The target is a response regulator from Chloroflexota.

Target sequence: MNQRLQILSIEDDPEMSGLIQLIFERLGHRVIGAKRGEFGLEFIKSLQPDILLLDIMLPDINGWEIYRQMKEDEDLADIPVIIVSARSQARDAAAGLKVVGNDQYVEKPFDVQKLVGAVDRVLEAVA

Starting nanobody sequence: DVQLVESGGGSVQAGGSLRLSCAASGRTDNIIAMAWFRQAPGKEREFVVAINVNRGRTSYADSVKGRFTISVDNAKDTVYLQMNSLKPEDTAVYYCAALVLDPEINELYDYWGLGTQVTVSS

Computed backbone of the complex, before any changes:
Amino acid sequence: MNQRLQILSIEDDPEMSGLIQLIFERLGHRVIGAKRGEFGLEFIKSLQPDILLLDIMLPDINGWEIYRQMKEDEDLADIPVIIVSARSQARDAAAGLKVVGNDQYVEKPFDVQKLVGAVDRVLEAVA
Amino acid sequence: DVQLVESGGGSVQAGGSLRLSCAASGRTDNIIAMAWFRQAPGKEREFVVAINVNRGRTSYADSVKGRFTISVDNAKDTVYLQMNSLKPEDTAVYYCAALVLDPEINELYDYWGLGTQVTVSS
Repeated sequence: MNQRLQILSIEDDPEMSGLIQLIFERLGHRVIGAKRGEFGLEFIKSLQPDILLLDIMLPDINGWEIYRQMKEDEDLADIPVIIVSARSQARDAAAGLKVVGNDQYVEKPFDVQKLVGAVDRVLEAVA
Repeated sequence: DVQLVESGGGSVQAGGSLRLSCAASGRTDNIIAMAWFRQAPGKEREFVVAINVNRGRTSYADSVKGRFTISVDNAKDTVYLQMNSLKPEDTAVYYCAALVLDPEINELYDYWGLGTQVTVSS
């Protein structure tokens, strides 16, 4: 298997962060964790991840604001994003908070297959 | 840890120049990026400029492009911010920040200096 992705996970809950690392490292991927979004877009630019997992309920900044800024930046807009949220996707969409393109939205709580399936979907669009 | 100490702040008239320095100490070999942020009274902290330590790639806020230049020394433990054509709107406390990747646990950490005041009078 030569599909070794670098995944950036911005998630402040250490149990969730540990679960994400366990899932994807067993699949042969590297997960780099960040608990805060304050450094924001420059963290993402500095790492050049293949995929971003972004928890929108961060303690320091609105994750939808990070997402919006990222998609407006020509250098970052093509990085696939999976939004991870305890909020209902339907409620966010009704408020105009939606993913664009082939990005994915995963509601918490989720099973492993739902998260891995979201990764597969963003990779299909890139292939 | 990483400790960051800014210096070089001060007062200058509009159109003038200042050069800020940020010295890093401690476990500096895991720093992957360094940046400057600024905060004016009553405003949220905003990004100014970053440099990727390994690749030298820079990213500037639109408001400072063409006026500010970031650089690092050969040891990569000090960054500089050359600020030219300063405007009153550049008045703020300027903070140095470092992004560190811990390779044992694959976790990112950010470290911040205490800031240095820059005042630009018209």

All structures and effects on binding are computed, so they are presumably sensible estimates, but none is measured.

## Mutant 1

Problem: Binder Leu101 (numbering is sequential along each chain) sits in CDR3, against target Ile32. What does Leu101Phe do?

Solution: Predicted binding is reduced. The mutant cannot be placed reliably on the target; perhaps the ring is too bulky here.

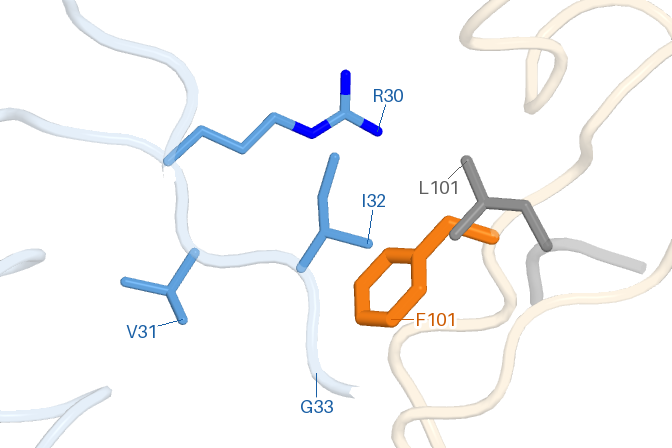
Leu101Phe near target Ile32, with the old side chain gray, the new one orange and target residues blue. These views use one predicted model apiece and draw its polar contacts as dashes; a bond that most other predictions lack is treated as absent in the text.

## Mutant 2

Problem: In CDR2, Asn52 hydrogen-bonds to the backbone of target Ser46. In CDR3, Leu99 touches target Phe39 and Phe43, and Glu107 touches target Gly33. How do Asn52Asp, Leu99His and Glu107Gln fare together?

Solution: The modelled interaction gets weaker, and the new contacts are uncertain. Polar histidine may suit the aromatic patch poorly, though no change is isolated.

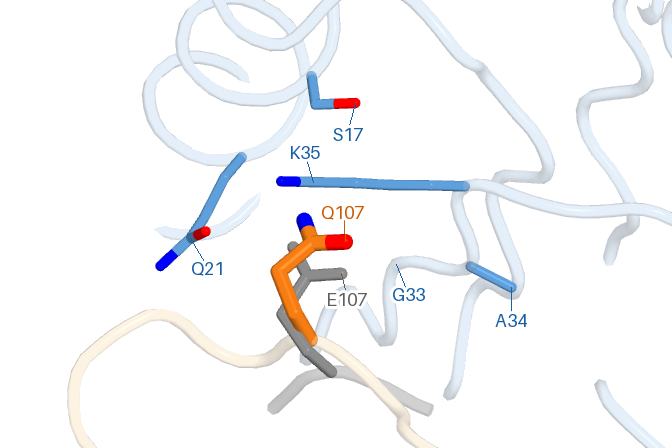
Glu107Gln near target Gly33 and Lys35.

## Mutant 3

Problem: Arg57 in CDR2 forms a salt bridge with target Asp75, Ile105 in CDR3 grazes target Gln21, and Glu107 meets target Gly33. What follows from Arg57Asn, Ile105Asp and Glu107Gln?

Solution: Predicted binding is essentially unchanged, so the working design stays. Asn57 only brushes target Lys45, and Gln107 still meets target Gly33. A backbone hydrogen bond from Asp105 to target Gln21 may offset the lost bridge.

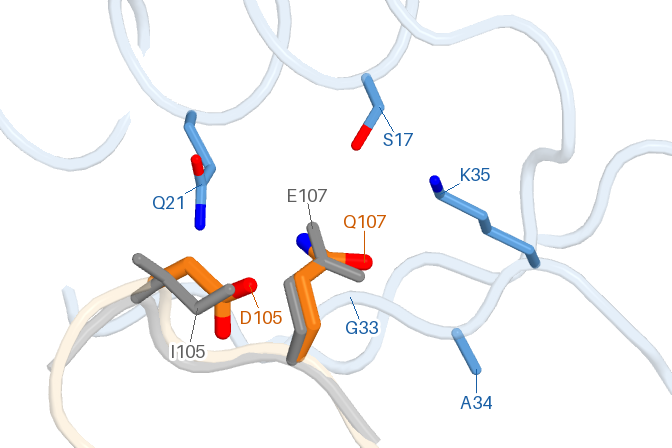
Glu107Gln and Ile105Asp near target Gln21 and Gly33.

## Mutant 4

Problem: Binder Leu99 rests against target Phe39 and Phe43. What is the effect of Leu99Ile?

Solution: The mutant is predicted to bind more weakly. Its placement is unclear, but branching nearer the backbone may fit these rings less well.

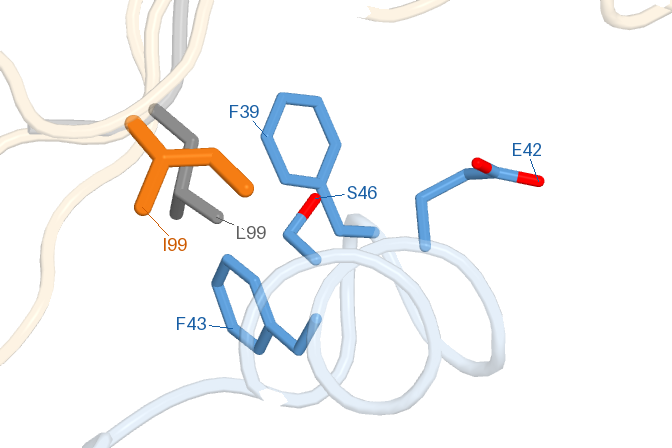
Leu99Ile near target Phe39 and Phe43.

## Mutant 5

Problem: Leu99Phe replaces the same leucine beside target Phe39 and Phe43. How does a ring fare?

Solution: The change is predicted to be damaging. No dependable arrangement emerges, possibly because the ring lacks room in these surroundings.

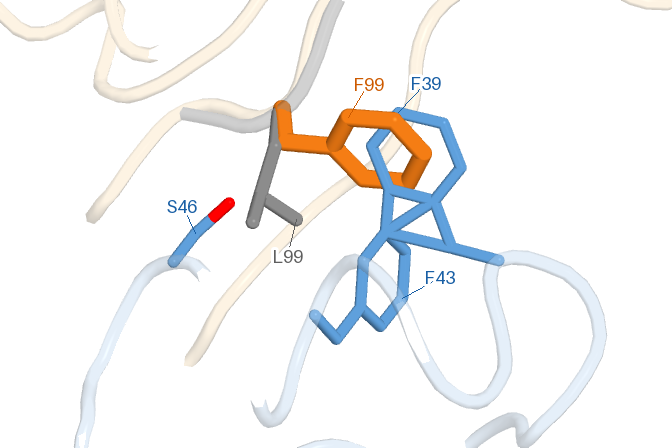
Leu99Phe laid onto the earlier design's pose, near target Phe39 and Phe43.

## Mutant 6

Problem: Ala33 in CDR1 grazes target Ser46, Arg55 in CDR2 grazes target Gln48, and Glu107 touches target Gly33. What do Ala33Leu, Arg55Lys and Glu107Gln do?

Solution: Predicted binding is improved, and this becomes the working design. Leu33 reaches target Phe39 and Glu42, Gln107 hydrogen-bonds to the backbone of target Gly33, and Lys55 has no lasting partner. Binder Ile105 gains a backbone hydrogen bond to target Gln21, while Arg57 loses its salt bridge. Added hydrophobic contact and hydrogen bonding plausibly help, but the credit cannot be divided.

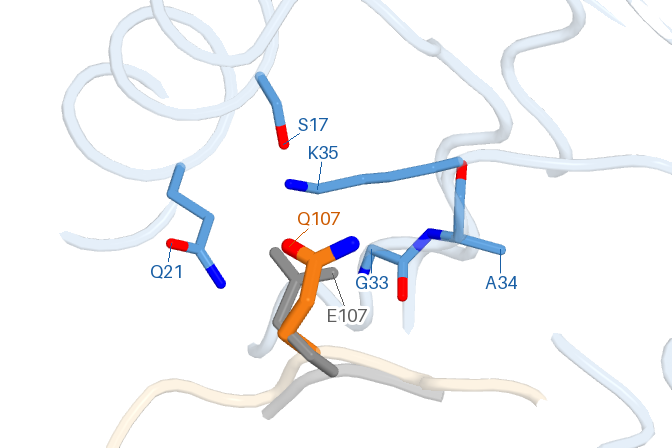
Glu107Gln near target Gln21 and Gly33.

## Mutant 7

Problem: With Leu33 now present, binder Leu99 still touches target Phe39 and Phe43. What does Leu99Phe do here?

Solution: The modelled interaction gets much weaker. The contacts are unresolved, though Phe99 and Leu33 may compete for space around target Phe39.

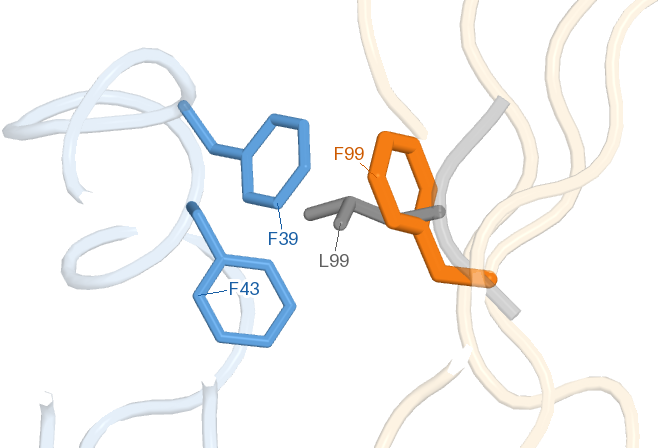
Leu99Phe near target Phe39 and Phe43.

## Mutant 8

Problem: Ala35 in CDR1 lies against target Phe39. How does Ala35Ile compare?

Solution: It is inferior by the score and has no reliable placement. The larger side chain probably crowds a snug contact.

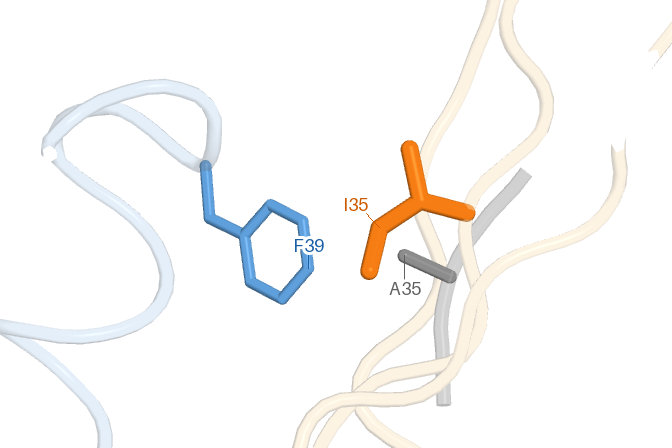
Ala35Ile beside target Phe39.

## Mutant 9

Problem: In CDR2, Asn52 and Ser59 hydrogen-bond to target Ser46 and Glu42, respectively. Leu108 in CDR3 touches target Ile32 and Ala34 and pairs backbones with target Gly33. What comes of Asn52Phe, Ser59Leu and Leu108His?

Solution: Predicted binding is greatly reduced, with no trustworthy complex. Removing two hydrogen-bonding side chains and making a hydrophobic contact polar could both contribute.

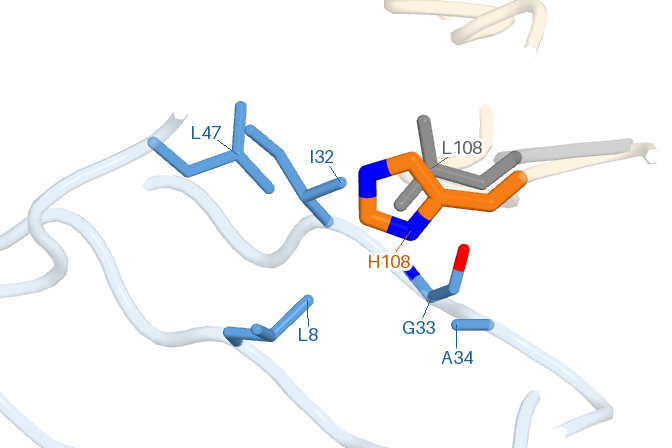
Leu108His laid onto the earlier design's pose, near target Ile32 and Ala34.

## Mutant 10

Problem: Binder Leu33 touches target Phe39 and Glu42, Leu99 touches target Phe39 and Phe43, and Asn106 in CDR3 pairs backbones with target Gly33. What about Leu33Asp, Leu99Val and Asn106His?

Solution: The mutant is predicted to bind far more weakly. Its geometry is uncertain, but aspartate may repel target Glu42 while valine covers less of the rings.

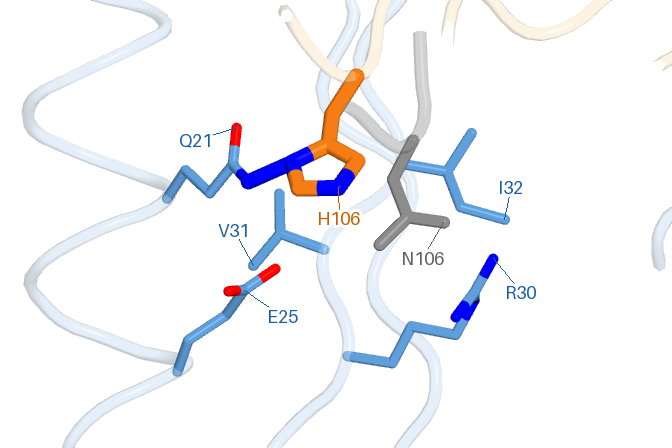
Asn106His near target Gln21, Glu25 and Arg30.

## Mutant 11

Problem: Binder Ser59 hydrogen-bonds to target Glu42, Leu99 meets target Phe39 and Phe43, and Leu108 lies along target Ile32 to Ala34. How do Ser59Arg, Leu99Val and Leu108Trp fare?

Solution: The combination is predicted to be damaging. No clear binding mode appears; tryptophan may be too large for its site, or valine too small for its own.

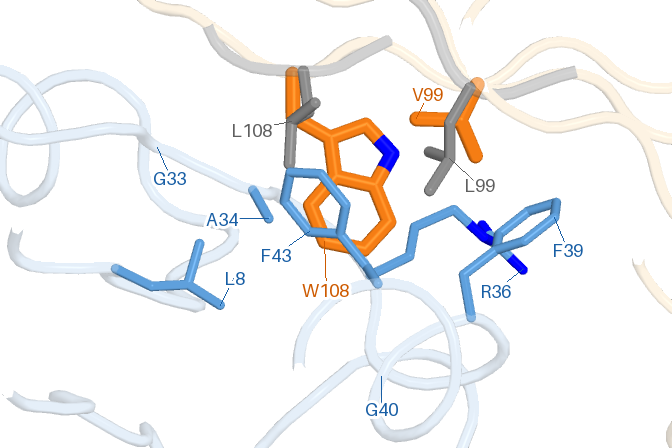
Leu108Trp and Leu99Val near target Ala34, Phe39 and Phe43.

## Mutant 12

Problem: Asn54 in CDR2 has no consistent target contact. What does Asn54Glu do?

Solution: The modelled interaction gets stronger, and the change joins the working design. Glu54 also lacks a steady partner, and binder Arg45 now approaches the like-charged target Arg36. These contacts do not explain the gain.

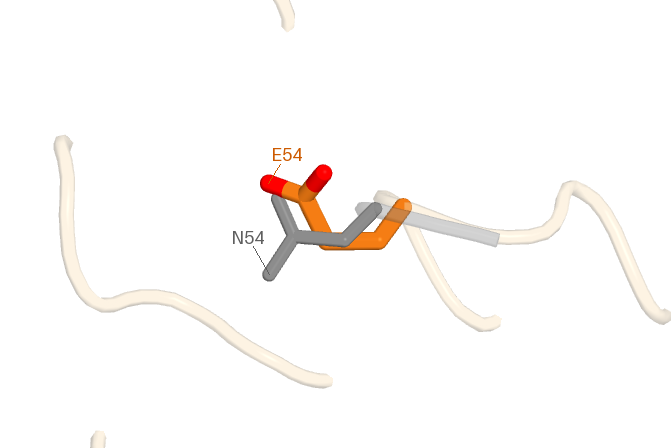
Asn54Glu, with no target residue close enough to draw.

## Mutant 13

Problem: Binder Arg57 touches target Lys45 and bridges to target Asp75, while Leu108 lies along target Ile32 to Ala34. Asp110 in CDR3 bridges to target Arg36, close to target Glu38. What follows from Arg57Leu, Leu108Ile and Asp110Asn?

Solution: Predicted binding is reduced. Ile108 adds contact with target Phe43 and Asn110 hydrogen-bonds to target Glu38, but Leu57 disengages, and framework Arg45 and Trp112 lose their hold on target Glu38. Lost salt bridges probably outweigh the gains.

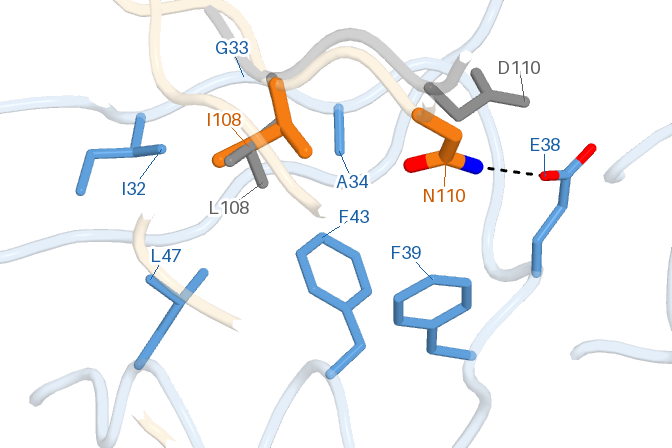
Leu108Ile and Asp110Asn near target Ile32, Glu38 and Phe43.

## Mutant 14

Problem: Binder Ser59 touches and hydrogen-bonds to target Glu42. What is the effect of Ser59Glu?

Solution: The change is predicted to be tolerated, without clear gain, and is not kept. Glu59 touches target Glu42 without the hydrogen bond. The contacts leave unexplained why neighbouring negative charges cost so little.

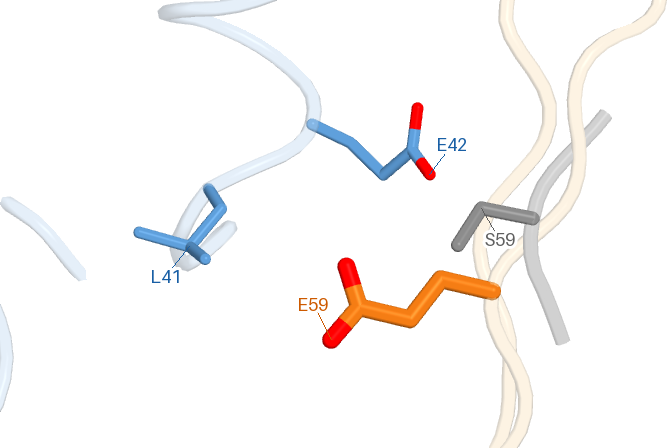
Ser59Glu near target Leu41 and Glu42.

## Mutant 15

Problem: Binder Ser59 hydrogen-bonds to target Glu42, and Leu99 touches target Phe39 and Phe43. Asn106 hydrogen-bonds to target Arg30 and pairs backbones with target Gly33. What do Ser59Glu, Leu99Phe and Asn106Lys do together?

Solution: The mutant is predicted to bind much more tightly and becomes the working design. Glu59 now meets target Lys45 and Ser46, and Phe99 meets target Glu38 and Phe39. Lys106 keeps the backbone pairing and reaches target Gln21 and Glu25. Framework Phe47 gains contact with target Phe39 as binder Ala35 loses it.

Alone, Ser59Glu is neutral and Leu99Phe unfavorable in earlier designs, so the effects seem to depend on context. A shifted interface may accommodate the ring and bring both new charges near opposite ones.

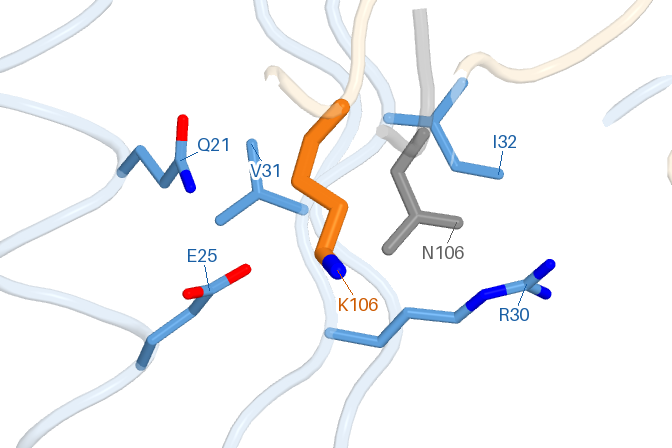
Asn106Lys near target Gln21 and Glu25.

## Mutant 16

Problem: Binder Glu54 now forms a salt bridge with target Arg30. In CDR3, Gln107 touches target Gly33, and Tyr109 has no regular partner. How do Glu54Asp, Gln107Pro and Tyr109Phe compare?

Solution: The mutant is far inferior by the score and cannot be positioned with confidence. Proline may distort the segment that pairs with the target strand, and the shorter aspartate may miss target Arg30.

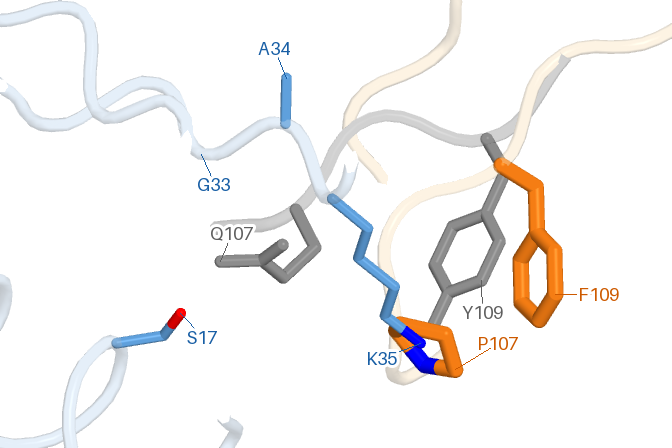
Gln107Pro and Tyr109Phe laid onto the earlier design's pose, near target Gly33 and Lys35.

## Mutant 17

Problem: Binder Arg57 engages target Lys45, Gln48 and Asp75, while Val100 in CDR3 makes no lasting contact. Lys106 touches target Gln21 and Glu25 and pairs backbones with target Gly33. What comes of Arg57Asn, Val100Thr and Lys106Asn?

Solution: Predicted binding is about unchanged, and the working design stays. Asn57 touches target Gln48 and hydrogen-bonds to the backbone of target Ser46, while Thr100 remains unengaged. Asn106 keeps the backbone pairing and hydrogen-bonds to target Glu25. The new hydrogen bonds may compensate for the lost charges.

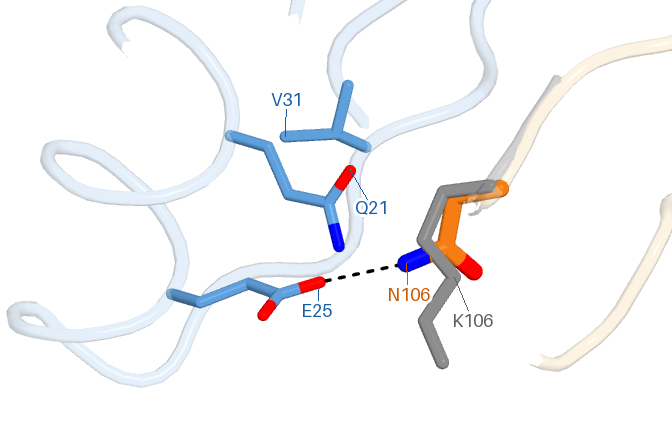
Lys106Asn near target Gln21 and Glu25.

## What the predictions favor

The best design is mutant 15, which carries Ala33Leu, Asn54Glu, Arg55Lys, Ser59Glu, Leu99Phe, Asn106Lys and Glu107Gln. It is predicted to bind far more tightly than the start, with a confidently modelled interface.

Final sequence: DVQLVESGGGSVQAGGSLRLSCAASGRTDNIILMAWFRQAPGKEREFVVAINVEKGRTEYADSVKGRFTISVDNAKDTVYLQMNSLKPEDTAVYYCAAFVLDPEIKQLYDYWGLGTQVTVSS

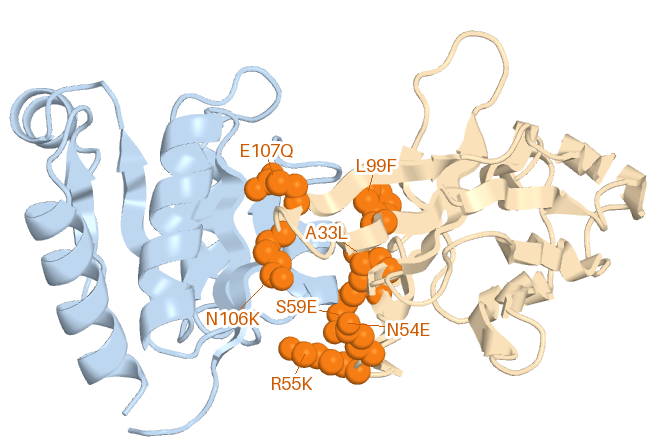
The final complex, with the target pale blue, the binder pale orange and side chains that differ from the start as orange spheres.

The predictions favor hydrophobic cover for the target helix bearing Phe39, Phe43 and Leu47, supplied by binder Leu33, Phe37, Phe47, Ala50 and Phe99. Phenylalanine at 99 is favored only alongside the changes at 59 and 106; otherwise leucine does better. Along the target strand, they favor binder Leu101 and Leu108 against target Ile32, with the backbones of 106 and 108 bonded to target Gly33.

Polar side chains suit the rim, where binder Asn52 meets target Ser46, Glu54 meets target Arg30, and Glu59 meets target Lys45. Binder Arg57 and Lys106 can apparently give way to asparagine.

The predictions discourage added bulk at binder positions 35 and 101, and isoleucine at 99. Less certainly, because these changes come in groups, they discourage aspartate at 33, proline at 107, rings at 108, and removing the charges at 57 and 110 together.